Fitting a minibinder to a YdhG-like domain

A tryptophan lies on the strands of this target's binding site, offering its broad ring among tyrosines and a methionine, with charged side chains and loops nearby. The target is a YdhG-like domain-containing protein from Sphingobacteriaceae, and the binder is a helical miniprotein of 65 residues. All structures and outcomes here are computed, not measured.

Target sequence: MKTDFIEIFQTIRAVLQPYATLGFSNRINSETTYDLWSDKNVVIDGEKRNELYFAAVMIHKGHVGFYYMPVYAEPEMKRIFDPSLLKLLKGKSCFHIKKLDDALLGHIENALAEGYRLYKEKAWV

Starting binder: SFNEFQDLFRLMMSLMAAAESEDPDAEELRSLFSELKSHVKSVGDPDFEATFSDFLDDFQDKYLN

A model of the two together, with the target as the first chain:
Amino acid sequence: MKTDFIEIFQTIRAVLQPYATLGFSNRINSETTYDLWSDKNVVIDGEKRNELYFAAVMIHKGHVGFYYMPVYAEPEMKRIFDPSLLKLLKGKSCFHIKKLDDALLGHIENALAEGYRLYKEKAWV
Amino acid sequence: SFNEFQDLFRLMMSLMAAAESEDPDAEELRSLFSELKSHVKSVGDPDFEATFSDFLDDFQDKYLN
């Protein structure tokens, strides 16, 4: 069980990093922040975009924020999340992580894999 | 909206990049912070506010004192 936010951040960052080889770009890689963006040109609701946010991890004062866009992009994805991950969701896109065990990390890994499949299916990556 | 959320997330990341740069500019940070905070409020969606509120509070405490 990890409870140190630096350790939690580093662990989640390590799970995000392989996605930078799967069509996403990392733009911030610091001691507190790691993000993943698609650079694909898309049209969403009639607006041209040359980037799409996918996921990020950031250290906050009271938690580690796991920012995850697919749950906003497709709300039906909430049905496939384990309740232990889903209960941590605040607002539309951020999971608040204060404690990280192997089970929760596995749920984050599954969420990332499903989100990637969704982005590929939509041609967003 | 989806596009509004994307724009707000971009602004949040721009703010972090500026804060963690080699020579942070305090006026730039305050300007970007005010812009993000104002945009989140103007959307009027409680879920947007819930997504960004802890970032806004923590950023102000850490970088704008």
């Amino acid at each position: 069980m990890k409870t140190d936010f630096i350790e939690i951040f580093q662990t989640i960052r390590a799970v995000l990093q392989p996605y930078a080889t799967l069509g996403f770009s990392n733009r911030i890689n610091s001691e507190t922040t790691y993000d993943l963006w698609s650079d694909k040109n898309v049209v969403i609701d009639g607006e041209k975009r040359n980037e799409l946010y996918f996921a990020a991890v950031m250290i906050h004062k009271g938690h580690v924020g796991f920012y995850y866009m697919p749950v906003y992009a497709e709300p039906e994805m909430k049905r496939i999340f384990d309740p232990s991950l889903l209960k941590l969701l605040k607002g539309k896109s951020c999971f608040h992580i204060k404690k990280l065990d192997d089970a929760l990390l596995g749920h984050i890994e599954n969420a990332l894999a499903e989100g990637y499949r969704l982005y590929k299916e939509k041609a967003w990556v | 909206s989806f596009n509004e959320f994307q724009d707000l997330f971009r602004l949040m990341m721009s703010l972090m990049a500026a804060a963690e740069s080699e020579d942070p500019d305090a006026e730039e940070l305050r300007s970007l912070f005010s812009e993000l905070k104002s945009h989140v409020k103007s959307v009027g969606d409680p879920d947007f506010e819930a997504t960004f509120s802890d970032f806004l509070d923590d950023f102000q405490d850490k970088y704008l004192n």

The binder's first helix runs across the target's W37, Y53 and Y67, while its third helix meets the target loops around H60 and K92. Each trial mutates the working design, meaning the best binder so far, and is compared with it.

What happens with Q6->Y and F9->M, both in the first helix? The pair ranks worse and is dropped. The binder's Q6 hydrogen bonds to the backbone of target Y53, whereas tyrosine bonds to target E51. Methionine at position 9 stays against target Y53 and Y67 but lacks the old ring's contact with W37. Either loss could be responsible.

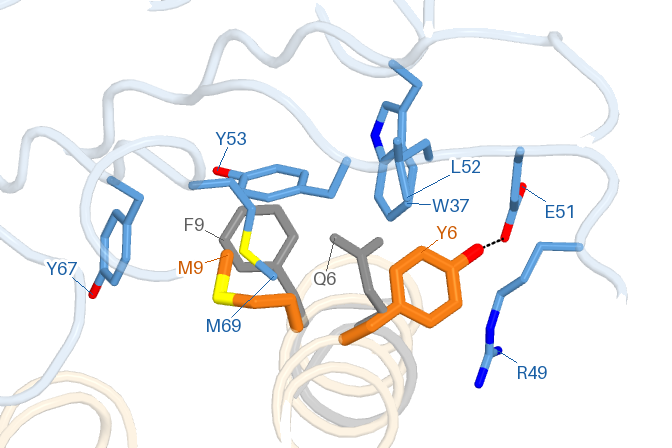
Q6->Y and F9->M, with old side chains in gray, new ones in orange, and target residues including W37, E51 and Y53 in blue. These views use one predicted model apiece and draw its polar contacts as dashes; some don't hold up in repeat predictions, and the text doesn't count them.

How does R10->H in the first helix fare alongside D47->H and T51->I in the third? It ranks worse, so the starting design stays. The histidines remain at the interface but give up salt bridges to target E51 and K92. Isoleucine rests against target Y67, G91 and C94, yet has no hydroxyl to keep threonine's hydrogen bond to the K92 backbone. The added packing apparently does not repay the lost polar interactions.

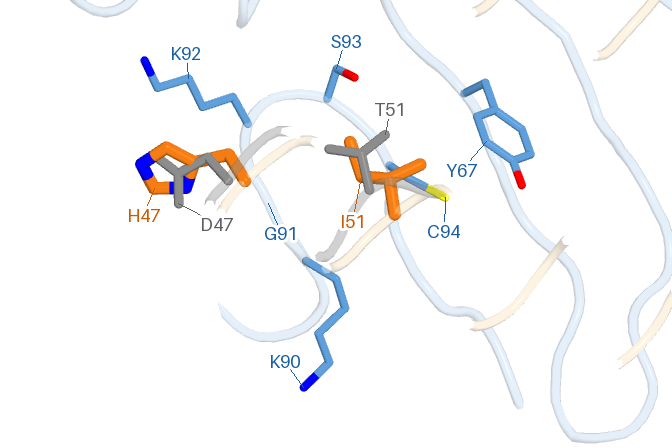
T51->I and D47->H beside target Y67, G91, K92 and C94.

What about R10->M with D47->W? The ranking is about the same, and neither is kept. The same salt bridges vanish, with methionine now lying against target E51 and Y53, and tryptophan against G91 and K92. Perhaps these side chains compensate better than histidines, or perhaps T51->I is the costly part of the previous trial.

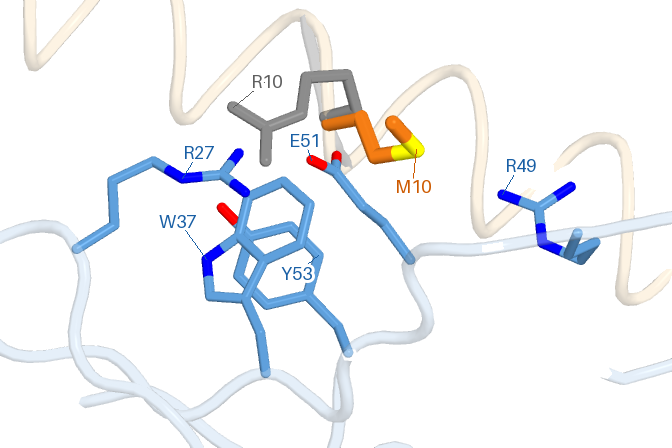
R10->M near target W37, E51 and Y53.

What comes of combining F5->M, F9->Y and D54->S? This version ranks better and becomes the working design. The binder's Y9 keeps a ring against target Y53 and Y67, touches M69, and gains hydrogen bonding to S93, a natural use for its added hydroxyl. Binder M5 holds on to target M69 and Y72 while trading Y53 for K92. On the third helix, serine only grazes target H63, where aspartate made firmer contact. The tyrosine is an appealing explanation, but the credit belongs to the set.

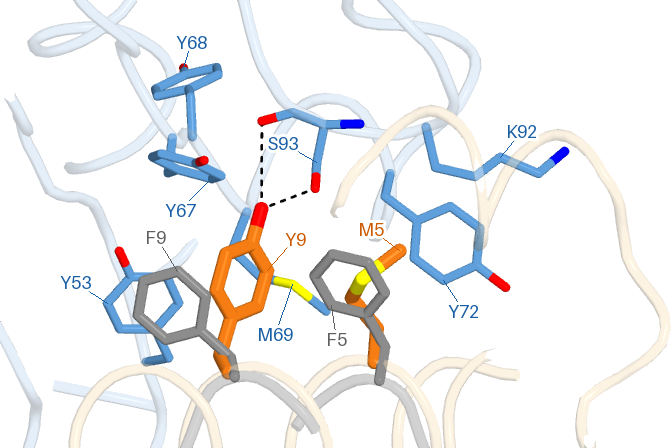
F9->Y and F5->M among target Y53, Y67, M69, Y72 and S93.

Does K62->R, near the end of the third helix, make a difference? It ranks about level, and lysine stays. The lysine only brushes target T32, and arginine is similarly tentative with T32, I59, H60 and K61. Swapping one positive charge for another at the rim seems to matter little.

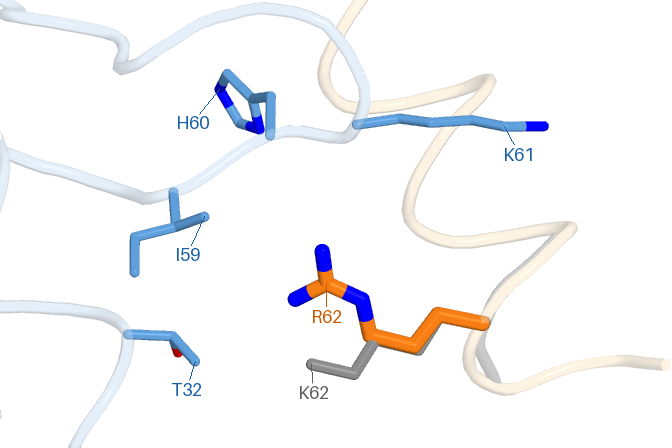
K62->R near target T32, I59, H60 and K61.

Where do M12->Y, F55->N and D58->L take the design? It ranks far worse, and the mutations are discarded. The binder's F55 lies against target M58 and H60, and asparagine replaces that packing with hydrogen bonds to H60 and Y67. Leucine at 58 loses aspartate's bond to the target K61 backbone and finds no lasting partner, while position 12 shifts from target Y67 to M58. New hydrogen bonds may be poor payment for a lost ring, since polar groups must shed water to form them.

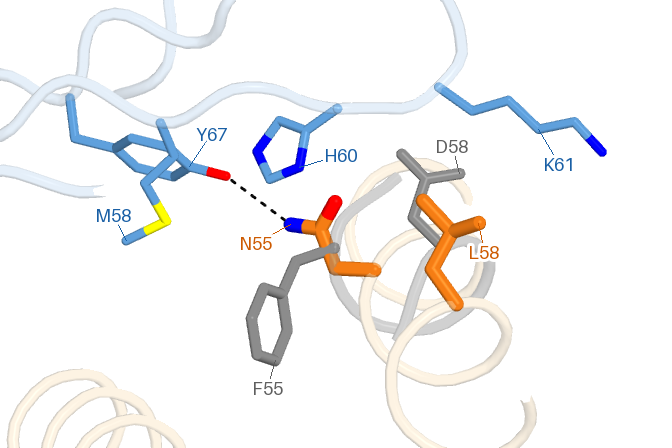
F55->N and D58->L with target M58, H60, K61 and Y67.

How do D45->S, D47->N and S54->D work together? They rank worse and are not carried forward. The binder's loop residue 45 loses its faint contact with target K92, and N47 still touches that lysine but cannot form a salt bridge. The restored aspartate at 54 sits against target H63 and H96. Removing negative charge near K92 may hurt, although D47->W was tolerated in another combination, so the reversal at 54 is also a suspect.

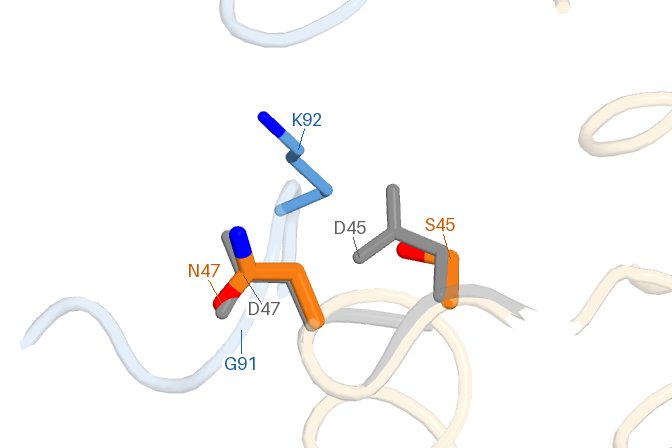
D47->N and D45->S beside target G91 and K92.

What does F48->V do on its own? The design ranks much as before and keeps its phenylalanine. That third-helix ring rests on target Y72 and K92, while valine scarcely reaches K92. Binder M5 also loses target K92, and binder Y9 loses its bond to the target S93 backbone. These contacts look useful but appear dispensable here.

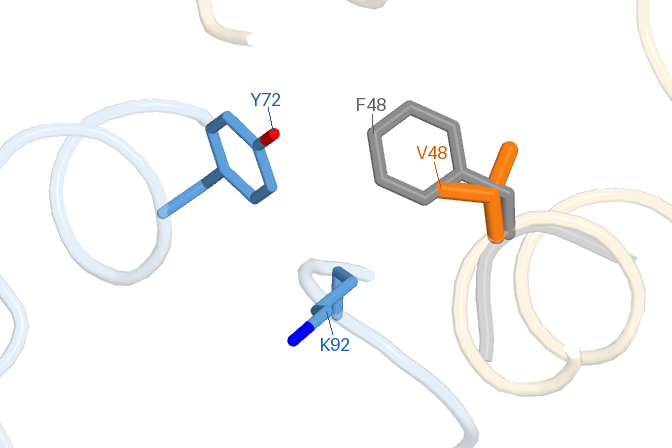
F48->V next to target Y72 and K92.

And F48->M together with S54->H and F55->V? This combination ranks far worse and is set aside. Methionine retains target Y72, histidine settles against H63 and H96, and valine touches Y67 in place of M58 and H60. Position 48 has just tolerated a smaller residue, so suspicion falls on the other mutations. Both trials that remove binder F55 fall steeply, suggesting that its ring matters, though neither isolates it.

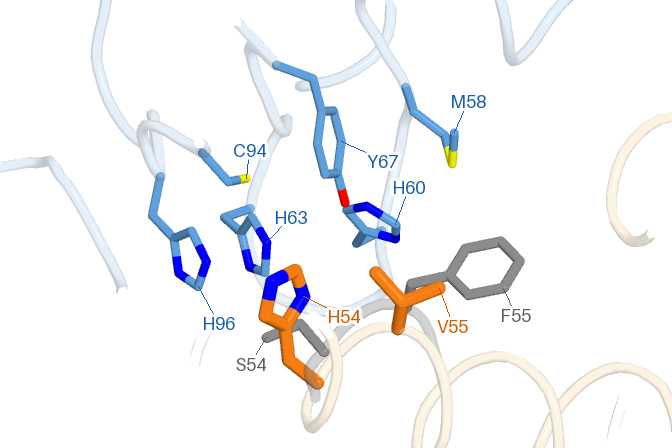
S54->H and F55->V among target M58, H60, H63, Y67 and H96.

What is the effect of M16->Q with D47->E? The pair ranks better, and both join the working design. On the first helix, position 16 moves from target M58 to I28 and T33, a partly polar patch that may suit glutamine. Glutamate at 47 keeps the salt bridge to target K92 with a longer reach. Binder S54 also gains contact with target H60, while binder M13 loses I28. The contacts do not reveal which mutation helps.

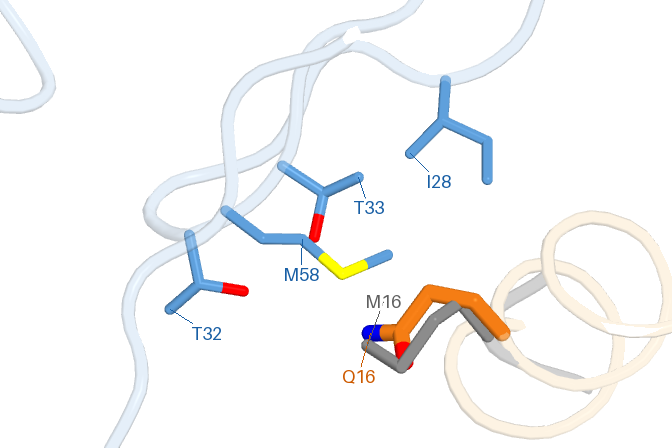
M16->Q near target I28, T32, T33 and M58.

How does the single mutation M13->F fare? It ranks better and is carried forward. Methionine at this first-helix position touches target D35, W37 and M58. Phenylalanine keeps those and adds I28, T33, Y53 and A56, and the neighboring binder M12 gains target M58. Here the credit is unambiguous, and the likely reason is that a broad, rigid ring covers this face of the strands more fully than a slender chain.

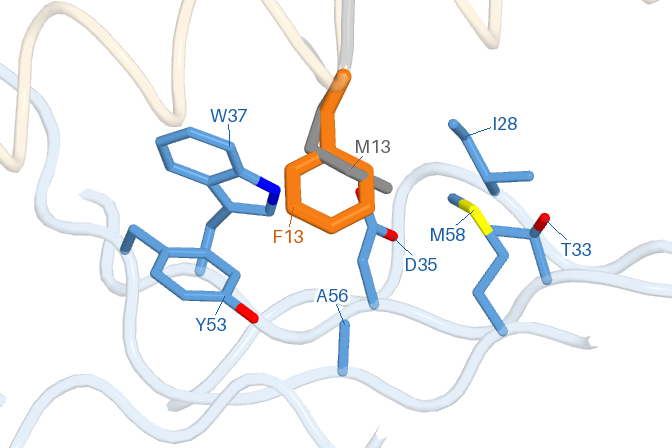
M13->F with target I28, T33, D35, W37, Y53, A56 and M58.

Does R10->I shift the ranking? Hardly at all, so arginine remains. Isoleucine gives up the salt bridge to target E51 but lies against E51 and W37, and it removes a positive charge from beside target R49. These effects may cancel, in keeping with the level result for the pair containing R10->M.

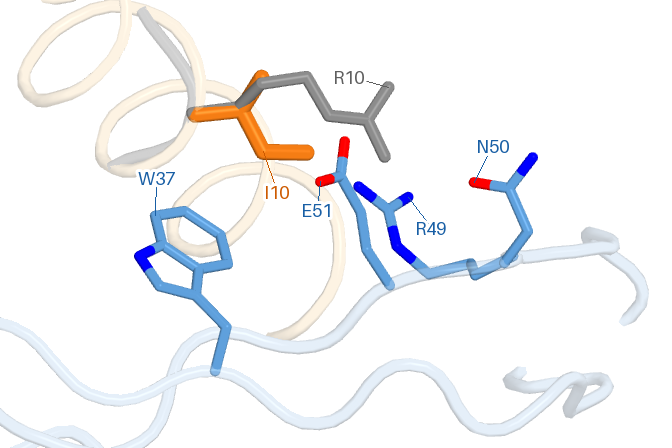
R10->I beside target W37, R49 and E51.

What follows from Q6->R, F13->I and F48->W? The result ranks far worse, leaving the working design as it is. Arginine exchanges glutamine's bond to the target Y53 backbone for one to the E51 backbone, and brings its charge close to target R49. Isoleucine at 13 keeps target I28, D35 and W37 but loses T33, Y53, A56 and M58. Tryptophan at 48 has the same partners as phenylalanine, so the first-helix mutations are the likelier causes.

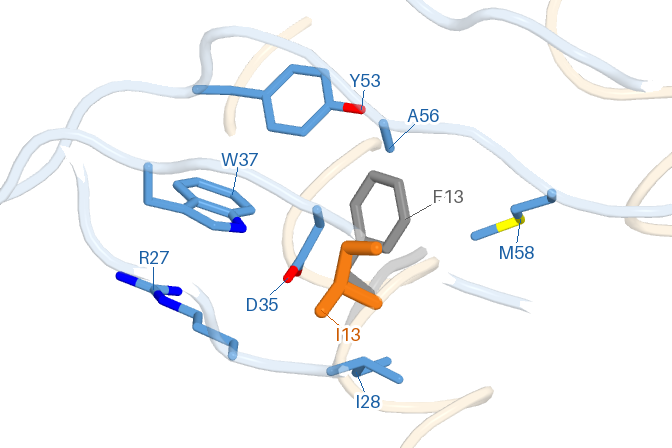
F13->I among target I28, D35, W37, Y53 and M58.

What if N3->T is paired with D58->L? The design ranks worse, and both are dropped. Near the start of the first helix, binder N3 hydrogen bonds to target R49 and the I44 backbone, whereas threonine only skims that area. Leucine still touches target H60 but loses aspartate's bonds to H60 and the K61 backbone. Binder S54 picks up hydrogen bonds to target H60 and H63, apparently without making up the difference.

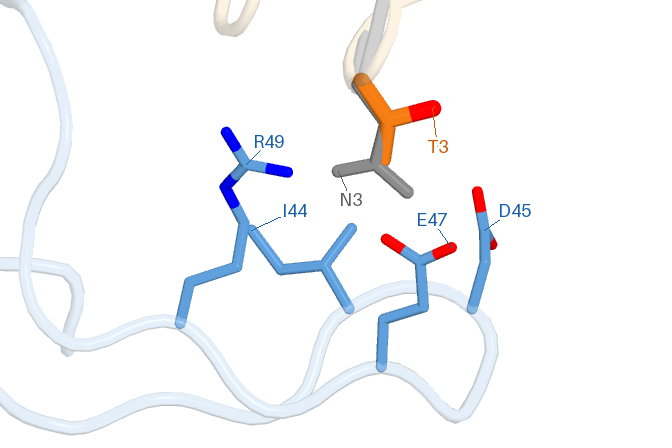
N3->T near target I44, E47 and R49.

How does the design respond to D61->I? Its ranking is essentially unchanged, and aspartate is retained. The mutation removes a salt bridge between the third helix and target K61, and isoleucine makes no stable contact in return. Salt bridges at the edge of an interface often contribute little because water competes for both charges, which may be the case here.

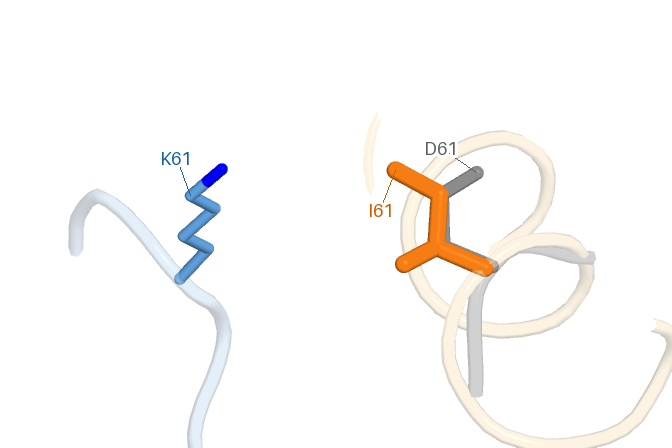
Binder mutation D61->I and target K61.

What does F2->M bring? It ranks about the same and is not adopted. The binder's F2 occupies a hydrophobic patch formed by target I44, L52, M69, A73 and W124. Methionine reaches all of these except L52, and binder N3 gains packing against target I44. A flexible nonpolar chain seems an adequate substitute for the ring.

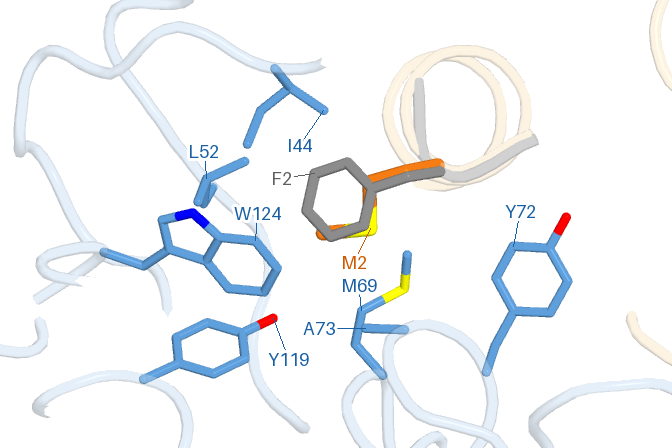
F2->M among target I44, L52, M69, A73 and W124.

Where does N3->H with K62->T land? About level with the working design, which stays. Histidine reproduces asparagine's hydrogen bonds to target R49 and the I44 backbone, while position 62 swaps a glancing contact with target T32 for one with K61. Set beside the N3->T trial, this suggests that the bonds at position 3 matter more than which residue supplies them.

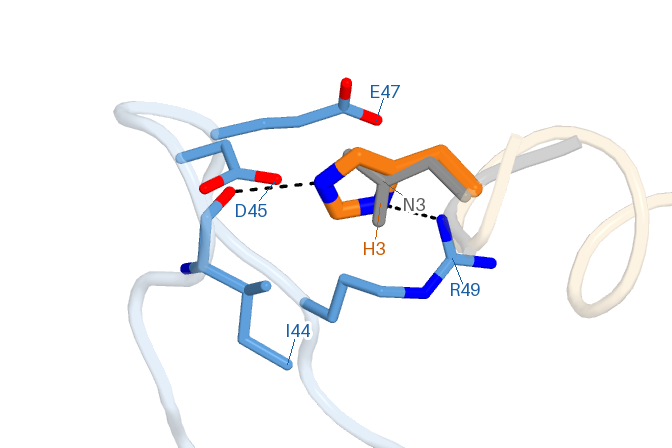
N3->H near target I44, E47 and R49.

How do N3->Y, Q6->Y and D45->E turn out? Together they rank far worse and are rejected. The tyrosines lose the bonds to target R49 and to the backbones of I44 and Y53, and binder F2 comes away from target L52 and M69. Glutamate also loses the salt bridge that binder D45 now makes with target K92. The bulky rings may unseat the start of the first helix, though the loop mutation could contribute.

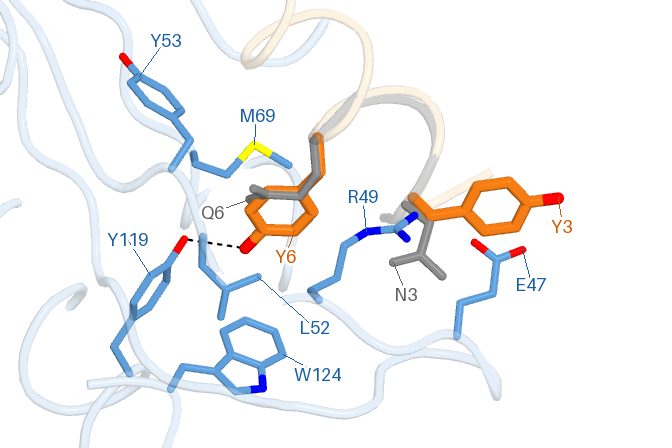
Q6->Y and N3->Y with target E47, R49, L52, Y53 and M69.

The best design overall carries F5->M, F9->Y, M13->F, M16->Q, D47->E and D54->S. It ranks far better than the start, and its interface is predicted with confidence.

Final binder: SFNEMQDLYRLMFSLQAAAESEDPDAEELRSLFSELKSHVKSVGDPEFEATFSSFLDDFQDKYLN

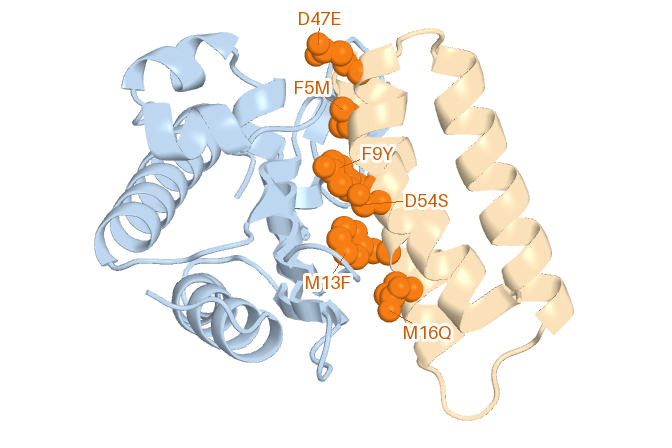
The whole final complex, with the target in pale blue, the binder in pale orange and side chains that differ from the start as orange spheres.

Against this target, the predictions favor broad nonpolar packing flanked by well-placed hydrogen bonds. The clearest preference is for phenylalanine at binder position 13, covering the strands around target W37. Tyrosine at 9, bonding to target S93, is favored in company with methionine at 5 and serine at 54. So is glutamine at 16 together with glutamate at 47, which pairs with target K92. Position 2 accepts either phenylalanine or methionine in its hydrophobic patch.

On the less direct evidence of combined mutations, the predictions also favor keeping the binder's F55 against target M58 and H60, along with the side chains that bond to the target's backbone: asparagine or histidine at 3, glutamine at 6, threonine at 51 and aspartate at 58. Binder positions 10, 48, 61 and 62 each tolerate the single mutation tried there. The changes to avoid are those that recur in designs ranking worse: a larger residue in place of Q6, a smaller one in place of F55, and side chains at 3 or 58 that give up their hydrogen bonds to the target's backbone.